The surface covered by this nanobody was a patchwork of helix, strand and loop, with hydrophobic side chains lying among charged ones. It belongs to the lasso peptide biosynthesis B2 protein of a Xanthomonadales bacterium, shown here as what may be a single domain.

Target sequence: MNWHEKLLALLLLPKARNHIVLINKELESKPYDELLNNTYNHPIKKQSLESIVKAYFWASRLLEKGSCLPRSIALFQHLRAVGYEVEHKFGVNKNDSKLAAHAWVEYNGNPLNESADLRKKFTVMD

Starting nanobody: QVQLQESGGGLVQAGGSLRLSCAASEHTGRIYAVGWFRQAPGKEREFVAAILLIIGSTYYADSVKGRFTISRDNAKRTQYLQMSSLKPEDTAVYYCAATSNPNDLALYENATYWGQGTQVTVSS

Predicted structure:
Amino acid sequence: MNWHEKLLALLLLPKARNHIVLINKELESKPYDELLNNTYNHPIKKQSLESIVKAYFWASRLLEKGSCLPRSIALFQHLRAVGYEVEHKFGVNKNDSKLAAHAWVEYNGNPLNESADLRKKFTVMD
Amino acid sequence: QVQLQESGGGLVQAGGSLRLSCAASEHTGRIYAVGWFRQAPGKEREFVAAILLIIGSTYYADSVKGRFTISRDNAKRTQYLQMSSLKPEDTAVYYCAATSNPNDLALYENATYWGQGTQVTVSS
Repeated sequence: MNWHEKLLALLLLPKARNHIVLINKELESKPYDELLNNTYNHPIKKQSLESIVKAYFWASRLLEKGSCLPRSIALFQHLRAVGYEVEHKFGVNKNDSKLAAHAWVEYNGNPLNESADLRKKFTVMD
Repeated sequence: QVQLQESGGGLVQAGGSLRLSCAASEHTGRIYAVGWFRQAPGKEREFVAAILLIIGSTYYADSVKGRFTISRDNAKRTQYLQMSSLKPEDTAVYYCAATSNPNDLALYENATYWGQGTQVTVSS
């Protein structure tokens, strides 16, 4: 990520943080499918994918670790609003004593800012 | 505060069936996942079944797949575990669990709420 993209990510950071907080609150009362279909009102279409992704992951670290669901929904809404064709994914990993879940965003089939072994660890749910 | 209360445990012969129920004592806001765990004496607690309420999907441990069915009545805030074709190795204390934490979508030892447990004993 180049320097101009890092600067844009820093400028987006407060908005990304507020967006994640809003989605976290909306998860208390709104269905998951409704949140994925909600329109995010953003007038600027010329934002770099890398800058948006970085802003949301930085904002999520400022709030709380493990905040994958509200982060991924907010990121999905923002990317879709500025014209990227993205998918929201939900996956499950289980073993003998545990069940874990993770939520993320994909662009052109590629998980955005996720570990390289994501698809090995989680089975994608539709 | 949510209190989870299990019921329906007991003694049953191998091959028999039981239905466990778990009811929440009061409304607590959004629940993201519900499920069942079990612990036999001298063993670690293990996952049995769960519903990820966000997407409505169900999941089962391999040892119970095809024999156990989890379901939920959202209006009653009650989940059920229908256990069929019971085996002596299913003998355990069964725990109901739920999470209200959107940062923890999974049911494991850090679930937000746990029930007190109900004994299931399967005789041969």

All structures and binding outcomes here came from computation, not from experiments. A script chose the replacements, and each step was compared with the incumbent, the best design up to then. Numbering is sequential along each chain, with no antibody scheme, and residues are the binder's unless identified as the target's.

The first step combined I54V and Y108G. Ile54 in CDR2 had rested on the target's Tyr32 and Leu69, and Tyr108 in CDR3 on its Lys98. The predicted effect was positive, and both were kept. Valine held the same partners, glycine only grazed the target, and framework Phe47 gained a backbone hydrogen bond with target Asp96. Shedding bulk may have let the framework settle closer.

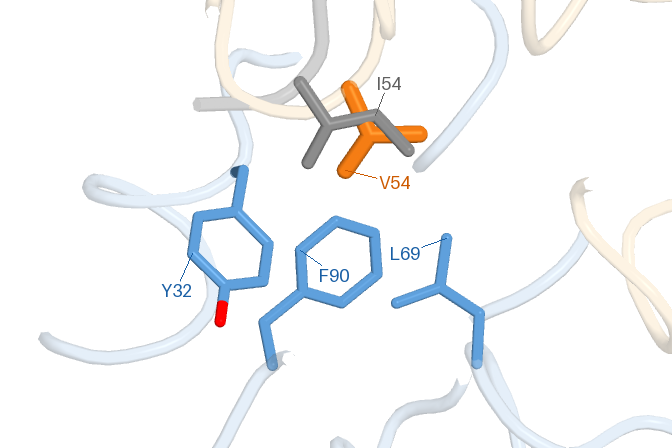
I54V beside target Tyr32, Leu69 and Phe90, with the old side chain gray, the new one orange and the target blue. Here and below, any dashes link polar atoms that lie close in one sampled model; a bond that most other predictions lack is treated as absent in the text.

R30K altered a CDR1 arginine that formed a salt bridge with target Glu28. Predicted binding was unchanged, and the incumbent stayed. Lysine lay against Glu28 without the bridge, suggesting that the charge pairing was worth little.

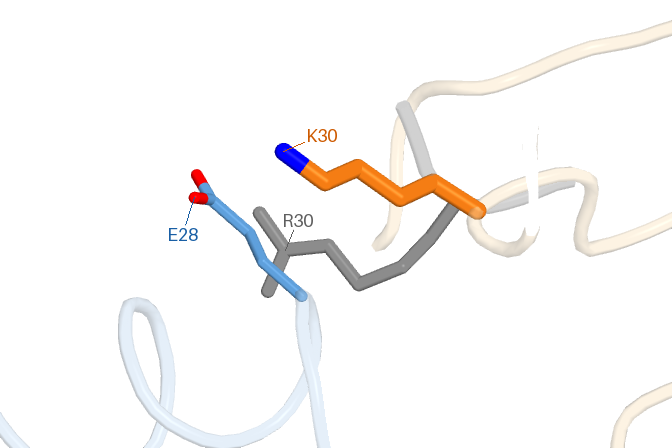
R30K and target Glu28, with the old binder laid onto the new pose.

Y59Q and E109D came next. Tyr59 had covered the target's Val92, Leu99 and Met125, while Glu109 bridged to its Lys98. The model saw no real difference, and neither was adopted. Glutamine retained only Met125 and aspartate lost contact, but the pose shifted, and new packing, including Phe37 on target Leu99, may have compensated.

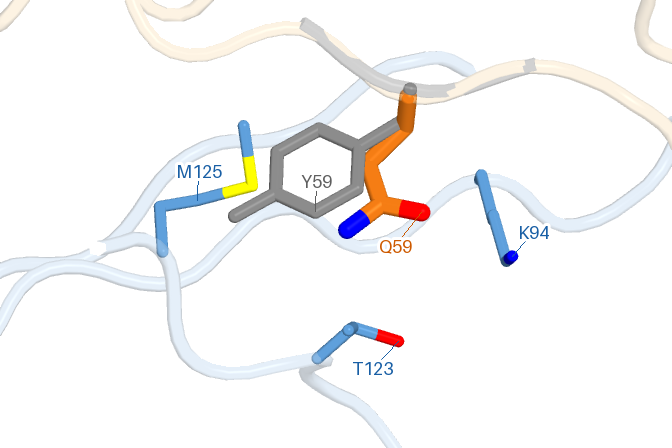
Y59Q near target Lys94, Thr123 and Met125, with the old binder overlaid on the new pose.

Y32F was paired with N103K. The binder's Tyr32 had just brushed target Asn24, whereas Asn103 hydrogen-bonded to the backbone of target Lys65 and Ser67. Expected binding held level, leaving the incumbent in place. Phenylalanine found no steady partner and lysine merely skimmed Ser67, so those hydrogen bonds seemed dispensable.

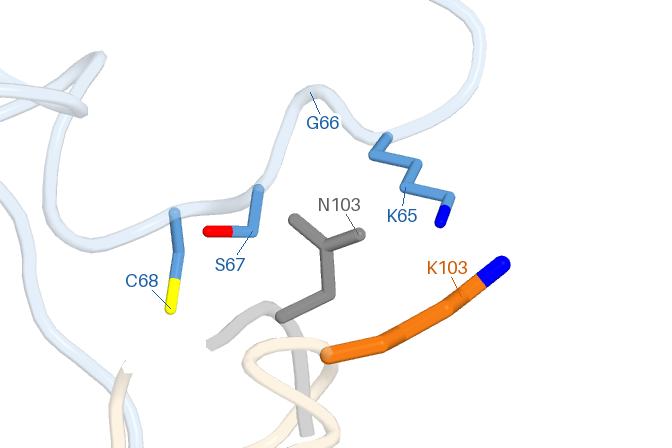
N103K beside the target stretch from Lys65 to Cys68.

Y32F was then tried alone, removing the hydroxyl from that lightly engaged ring. The design was predicted to bind about as tightly and was set aside. Phenylalanine now leaned on target Leu27, apparently too small a gain to matter.

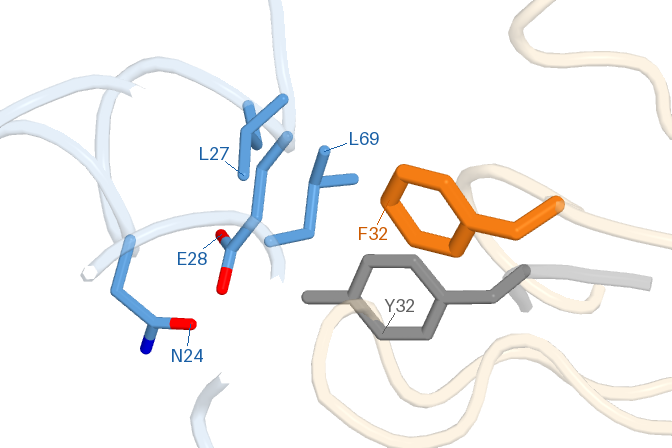
Y32F among target Asn24, Leu27, Glu28 and Leu69.

I55V and G108L followed. Ile55 had nestled against the target's Tyr32, Phe90 and Met125, and Gly108 sat at the edge of its Ser97 and Lys98. The variant was expected to be a weaker binder and was dropped. With no reliable pose to inspect, thinner hydrophobic packing at 55 and crowding at 108 both remained possible explanations.

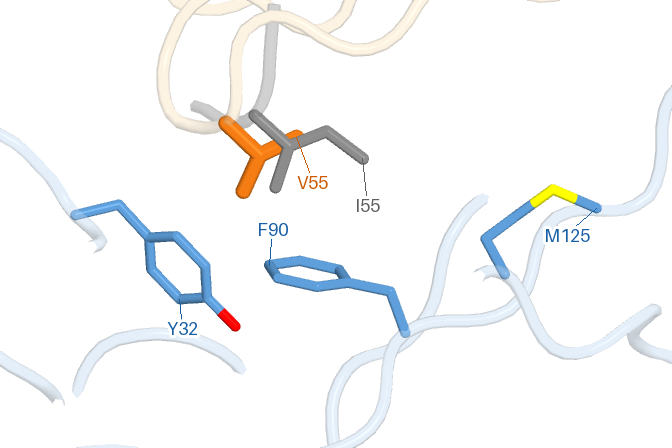
I55V with target Tyr32, Phe90 and Met125.

R30Y, N101S and E109R arrived together. Arg30 and Glu109 had salt-bridged to target Glu28 and Lys98 respectively, while Asn101 had no steady partner. The predicted effect was neutral, so the incumbent stood. Tyrosine lay against Glu28, the other new residues stayed clear of the target, and Asn103 gained a hydrogen bond to target Glu64. Again, neither salt bridge looked essential.

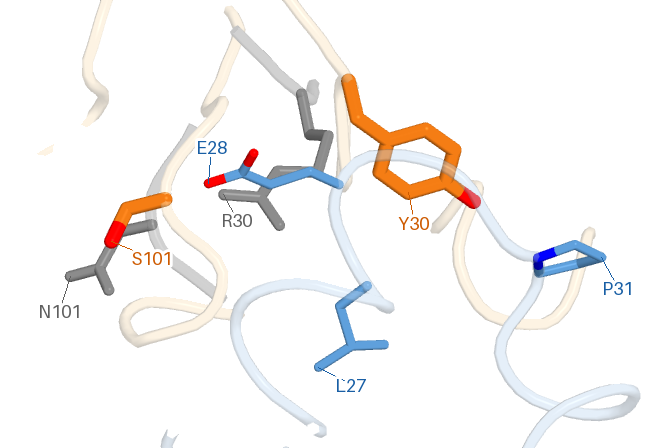
R30Y and N101S with target Leu27, Glu28 and Pro31, the old binder superposed on the new pose.

R30K returned alongside A106S. Arg30 was still paired with target Glu28, and Ala106 made glancing contact with target Leu99 and Ala100. This design was predicted to bind more tightly and became the incumbent. Lysine hydrogen-bonded to the backbone of the target's Leu27 and Lys30, and serine settled against its Ala100. Since R30K alone had been neutral, the serine probably mattered, by itself or together with the lysine.

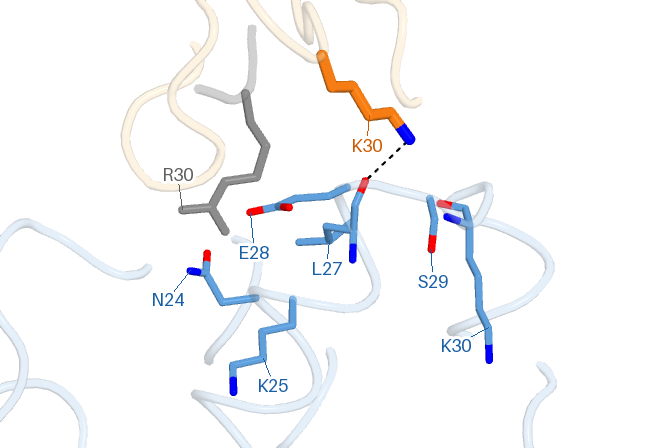
R30K beside target Asn24, Lys25 and Leu27 through Lys30.

The next step joined V54P and L107F. Val54 had touched target Tyr32, and Leu107 shared a backbone hydrogen bond with target Leu99. By the model, the result was far less likely to bind, and it was discarded. No dependable pose emerged. Proline could have distorted CDR2, or the aromatic ring could have disturbed the backbone pairing.

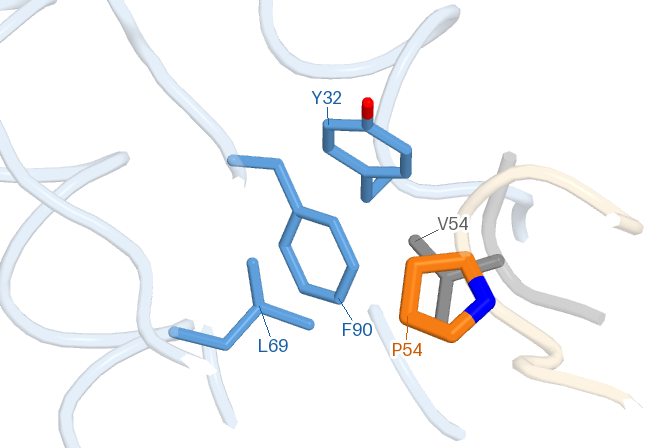
V54P near target Tyr32, Leu69 and Phe90.

P102A replaced a CDR3 proline that lightly touched the target's Asn24, Leu27, Leu69 and Pro70. The prediction hardly moved, and proline stayed. Alanine rested on Leu27, suggesting that the ring was not required.

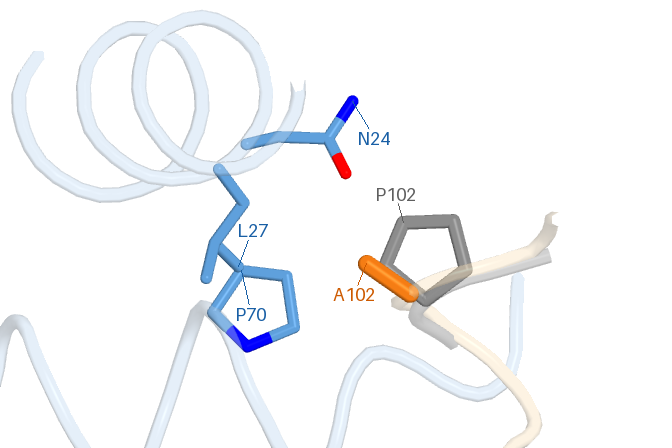
P102A with target Asn24, Leu27 and Pro70.

A33L enlarged a CDR1 residue that had no lasting contact with the target. The model rated this design more likely to bind, and it took over. Leucine reached target Leu99, as did Ala50, while Leu52 let go of it. Pro102 also gained a backbone hydrogen bond with target Leu69. The longer hydrophobic side chain probably filled space that alanine had left empty.

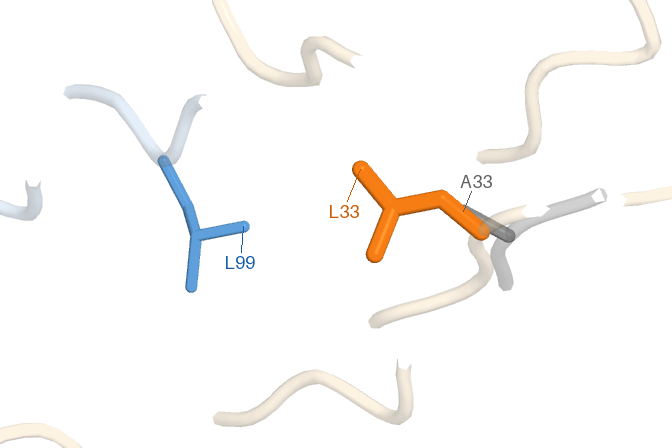
A33L and target Leu99.

L33V, L107Y and E109N were tested as a group. Leu33 had packed against target Leu99, Leu107 had bonded to that residue's backbone, and Glu109 had paired with target Lys98. The predicted effect was strongly negative, and none survived. In a shifted pose, valine still touched Leu99, but positions 107 and 109 both disengaged. Earlier replacements at 109 had been tolerated, making the lost backbone bond a likelier cause, though valine may have contributed.

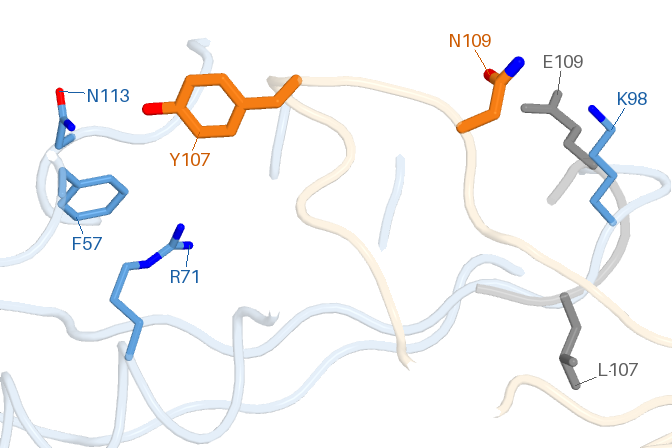
L107Y and E109N with target Phe57, Arg71, Lys98 and Asn113, the old binder laid onto the new pose.

Y32F was tried with V34T. The binder's Tyr32 by now lay on target Leu27 and hydrogen-bonded to its backbone, while Val34 had no steady partner. The pair was expected to make a stronger binder and was carried forward. Phenylalanine touched both Leu27 and Leu69 of the target, and threonine made no lasting contact. A nonpolar ring suits those leucines, but Y32F had been neutral on an earlier incumbent, so the gain may have depended on Thr34 or the intervening changes.

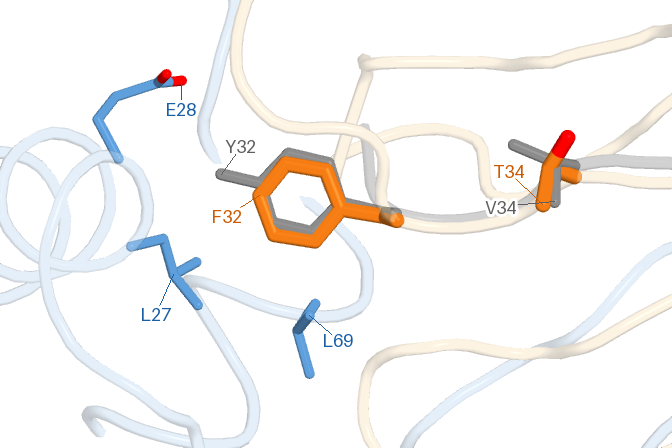
Y32F and V34T with target Leu27, Glu28 and Leu69.

L33I, I55T and S106H changed residues that had rested, respectively, on target Leu99, on its Tyr32 and Phe90, and on its Ala100. The variant was predicted to bind much more weakly and was rejected. All kept their partners, although the binder's Lys30 lost its hydrogen bonds to the target backbone. Polar threonine against aromatic rings may have been costly, but the contacts did not explain so large a fall.

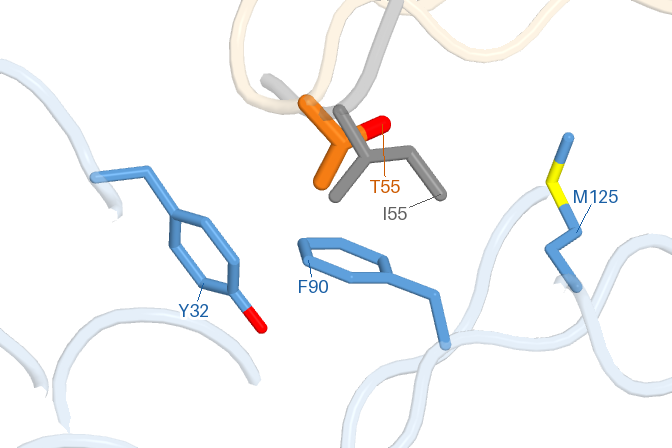
I55T beside target Tyr32, Phe90 and Met125.

Y59F came with T99V and T112S. Tyr59 had spanned target Val92, Leu99 and Met125, and neither threonine had steady target contact. The predicted effect was positive, making this the incumbent. Phenylalanine kept the same partners, and the other two positions stayed off the interface. Losing a hydroxyl may suit that greasy patch, though the contacts showed no clear source for the gain.

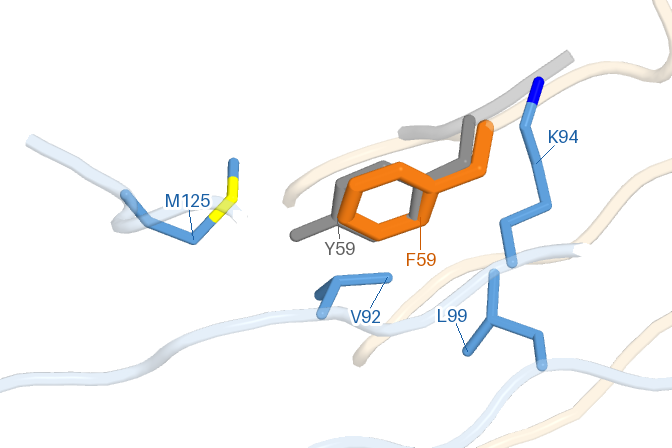
Y59F with target Val92, Lys94, Leu99 and Met125.

L52G and L105G each removed a side chain. Leu52 had pressed on target Phe90 and Ala101, and Leu105 on target Cys68 and Ala101, with a backbone hydrogen bond to the latter. The design was expected to be a far weaker binder and was not kept. It yielded no trustworthy pose, plausibly because the glycines hollowed out the interface and loosened both loops.

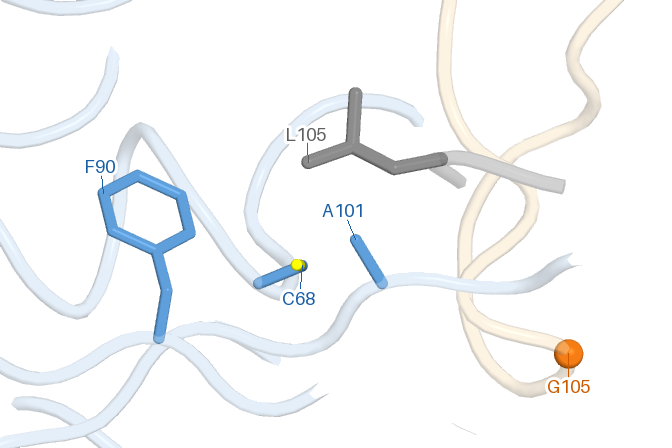
L105G with target Cys68, Phe90 and Ala101, the variant placed on the earlier design's pose.

L33Y, S106T and L107Y converged on target Leu99, which Leu33 packed against and Leu107 bonded to through the backbone. Ser106 only grazed it and target Ala100. Binding was much less likely, by the model, and the incumbent remained. No convincing pose was found. Added bulk may have crowded the target strand, though no single replacement could be blamed.

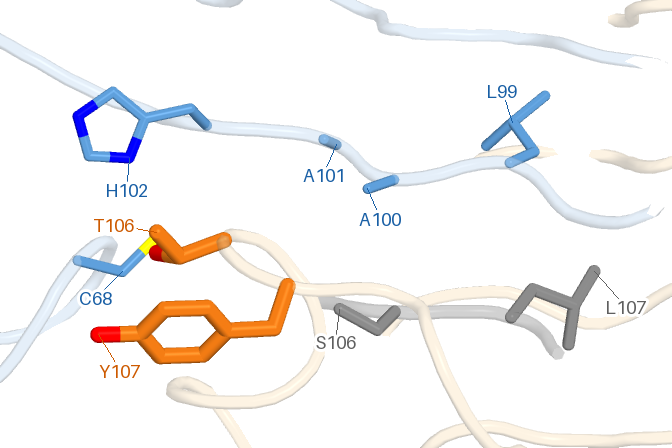
L107Y and S106T near target Cys68 and Leu99 through His102, the variant laid onto the earlier pose.

The best design overall carried R30K, Y32F, A33L, V34T, I54V, Y59F, T99V, A106S, Y108G and T112S. Its interface was modelled with confidence, and it was predicted to bind far more tightly than the starting nanobody.

Final nanobody: QVQLQESGGGLVQAGGSLRLSCAASEHTGKIFLTGWFRQAPGKEREFVAAILLVIGSTFYADSVKGRFTISRDNAKRTQYLQMSSLKPEDTAVYYCAAVSNPNDLSLGENASYWGQGTQVTVSS

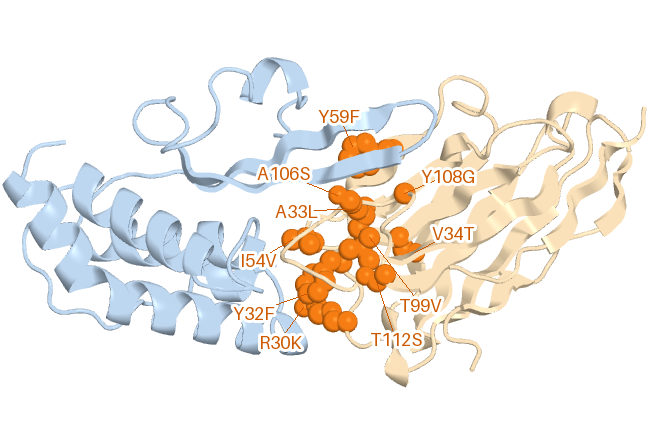
The final complex, with the target pale blue, the binder pale orange and side chains that differ from the start as orange spheres.

For this target, the predictions favored hydrophobic cover held in place by backbone hydrogen bonds. Leucine at 33, the only gain traced to a lone replacement, joined phenylalanines at 47 and 59 around target Leu99. Aliphatic residues at 52, 54 and 55 covered target Phe90, with the last two also meeting its Tyr32. In CDR3, Pro102, Leu105 and Leu107 paired with the backbone of target Leu69, Ala101 and Leu99, respectively. Small residues at 106 and 108, lysine at 30 and phenylalanine at 32 accompanied predicted gains, while the salt bridges appeared optional.

The predictions argued against aromatics at 107, proline at 54, smaller residues at 55, glycines at 52 and 105, and moving away from Leu33 or Ser106. Each was tested only alongside other replacements, so these warnings apply most firmly to the combinations tried.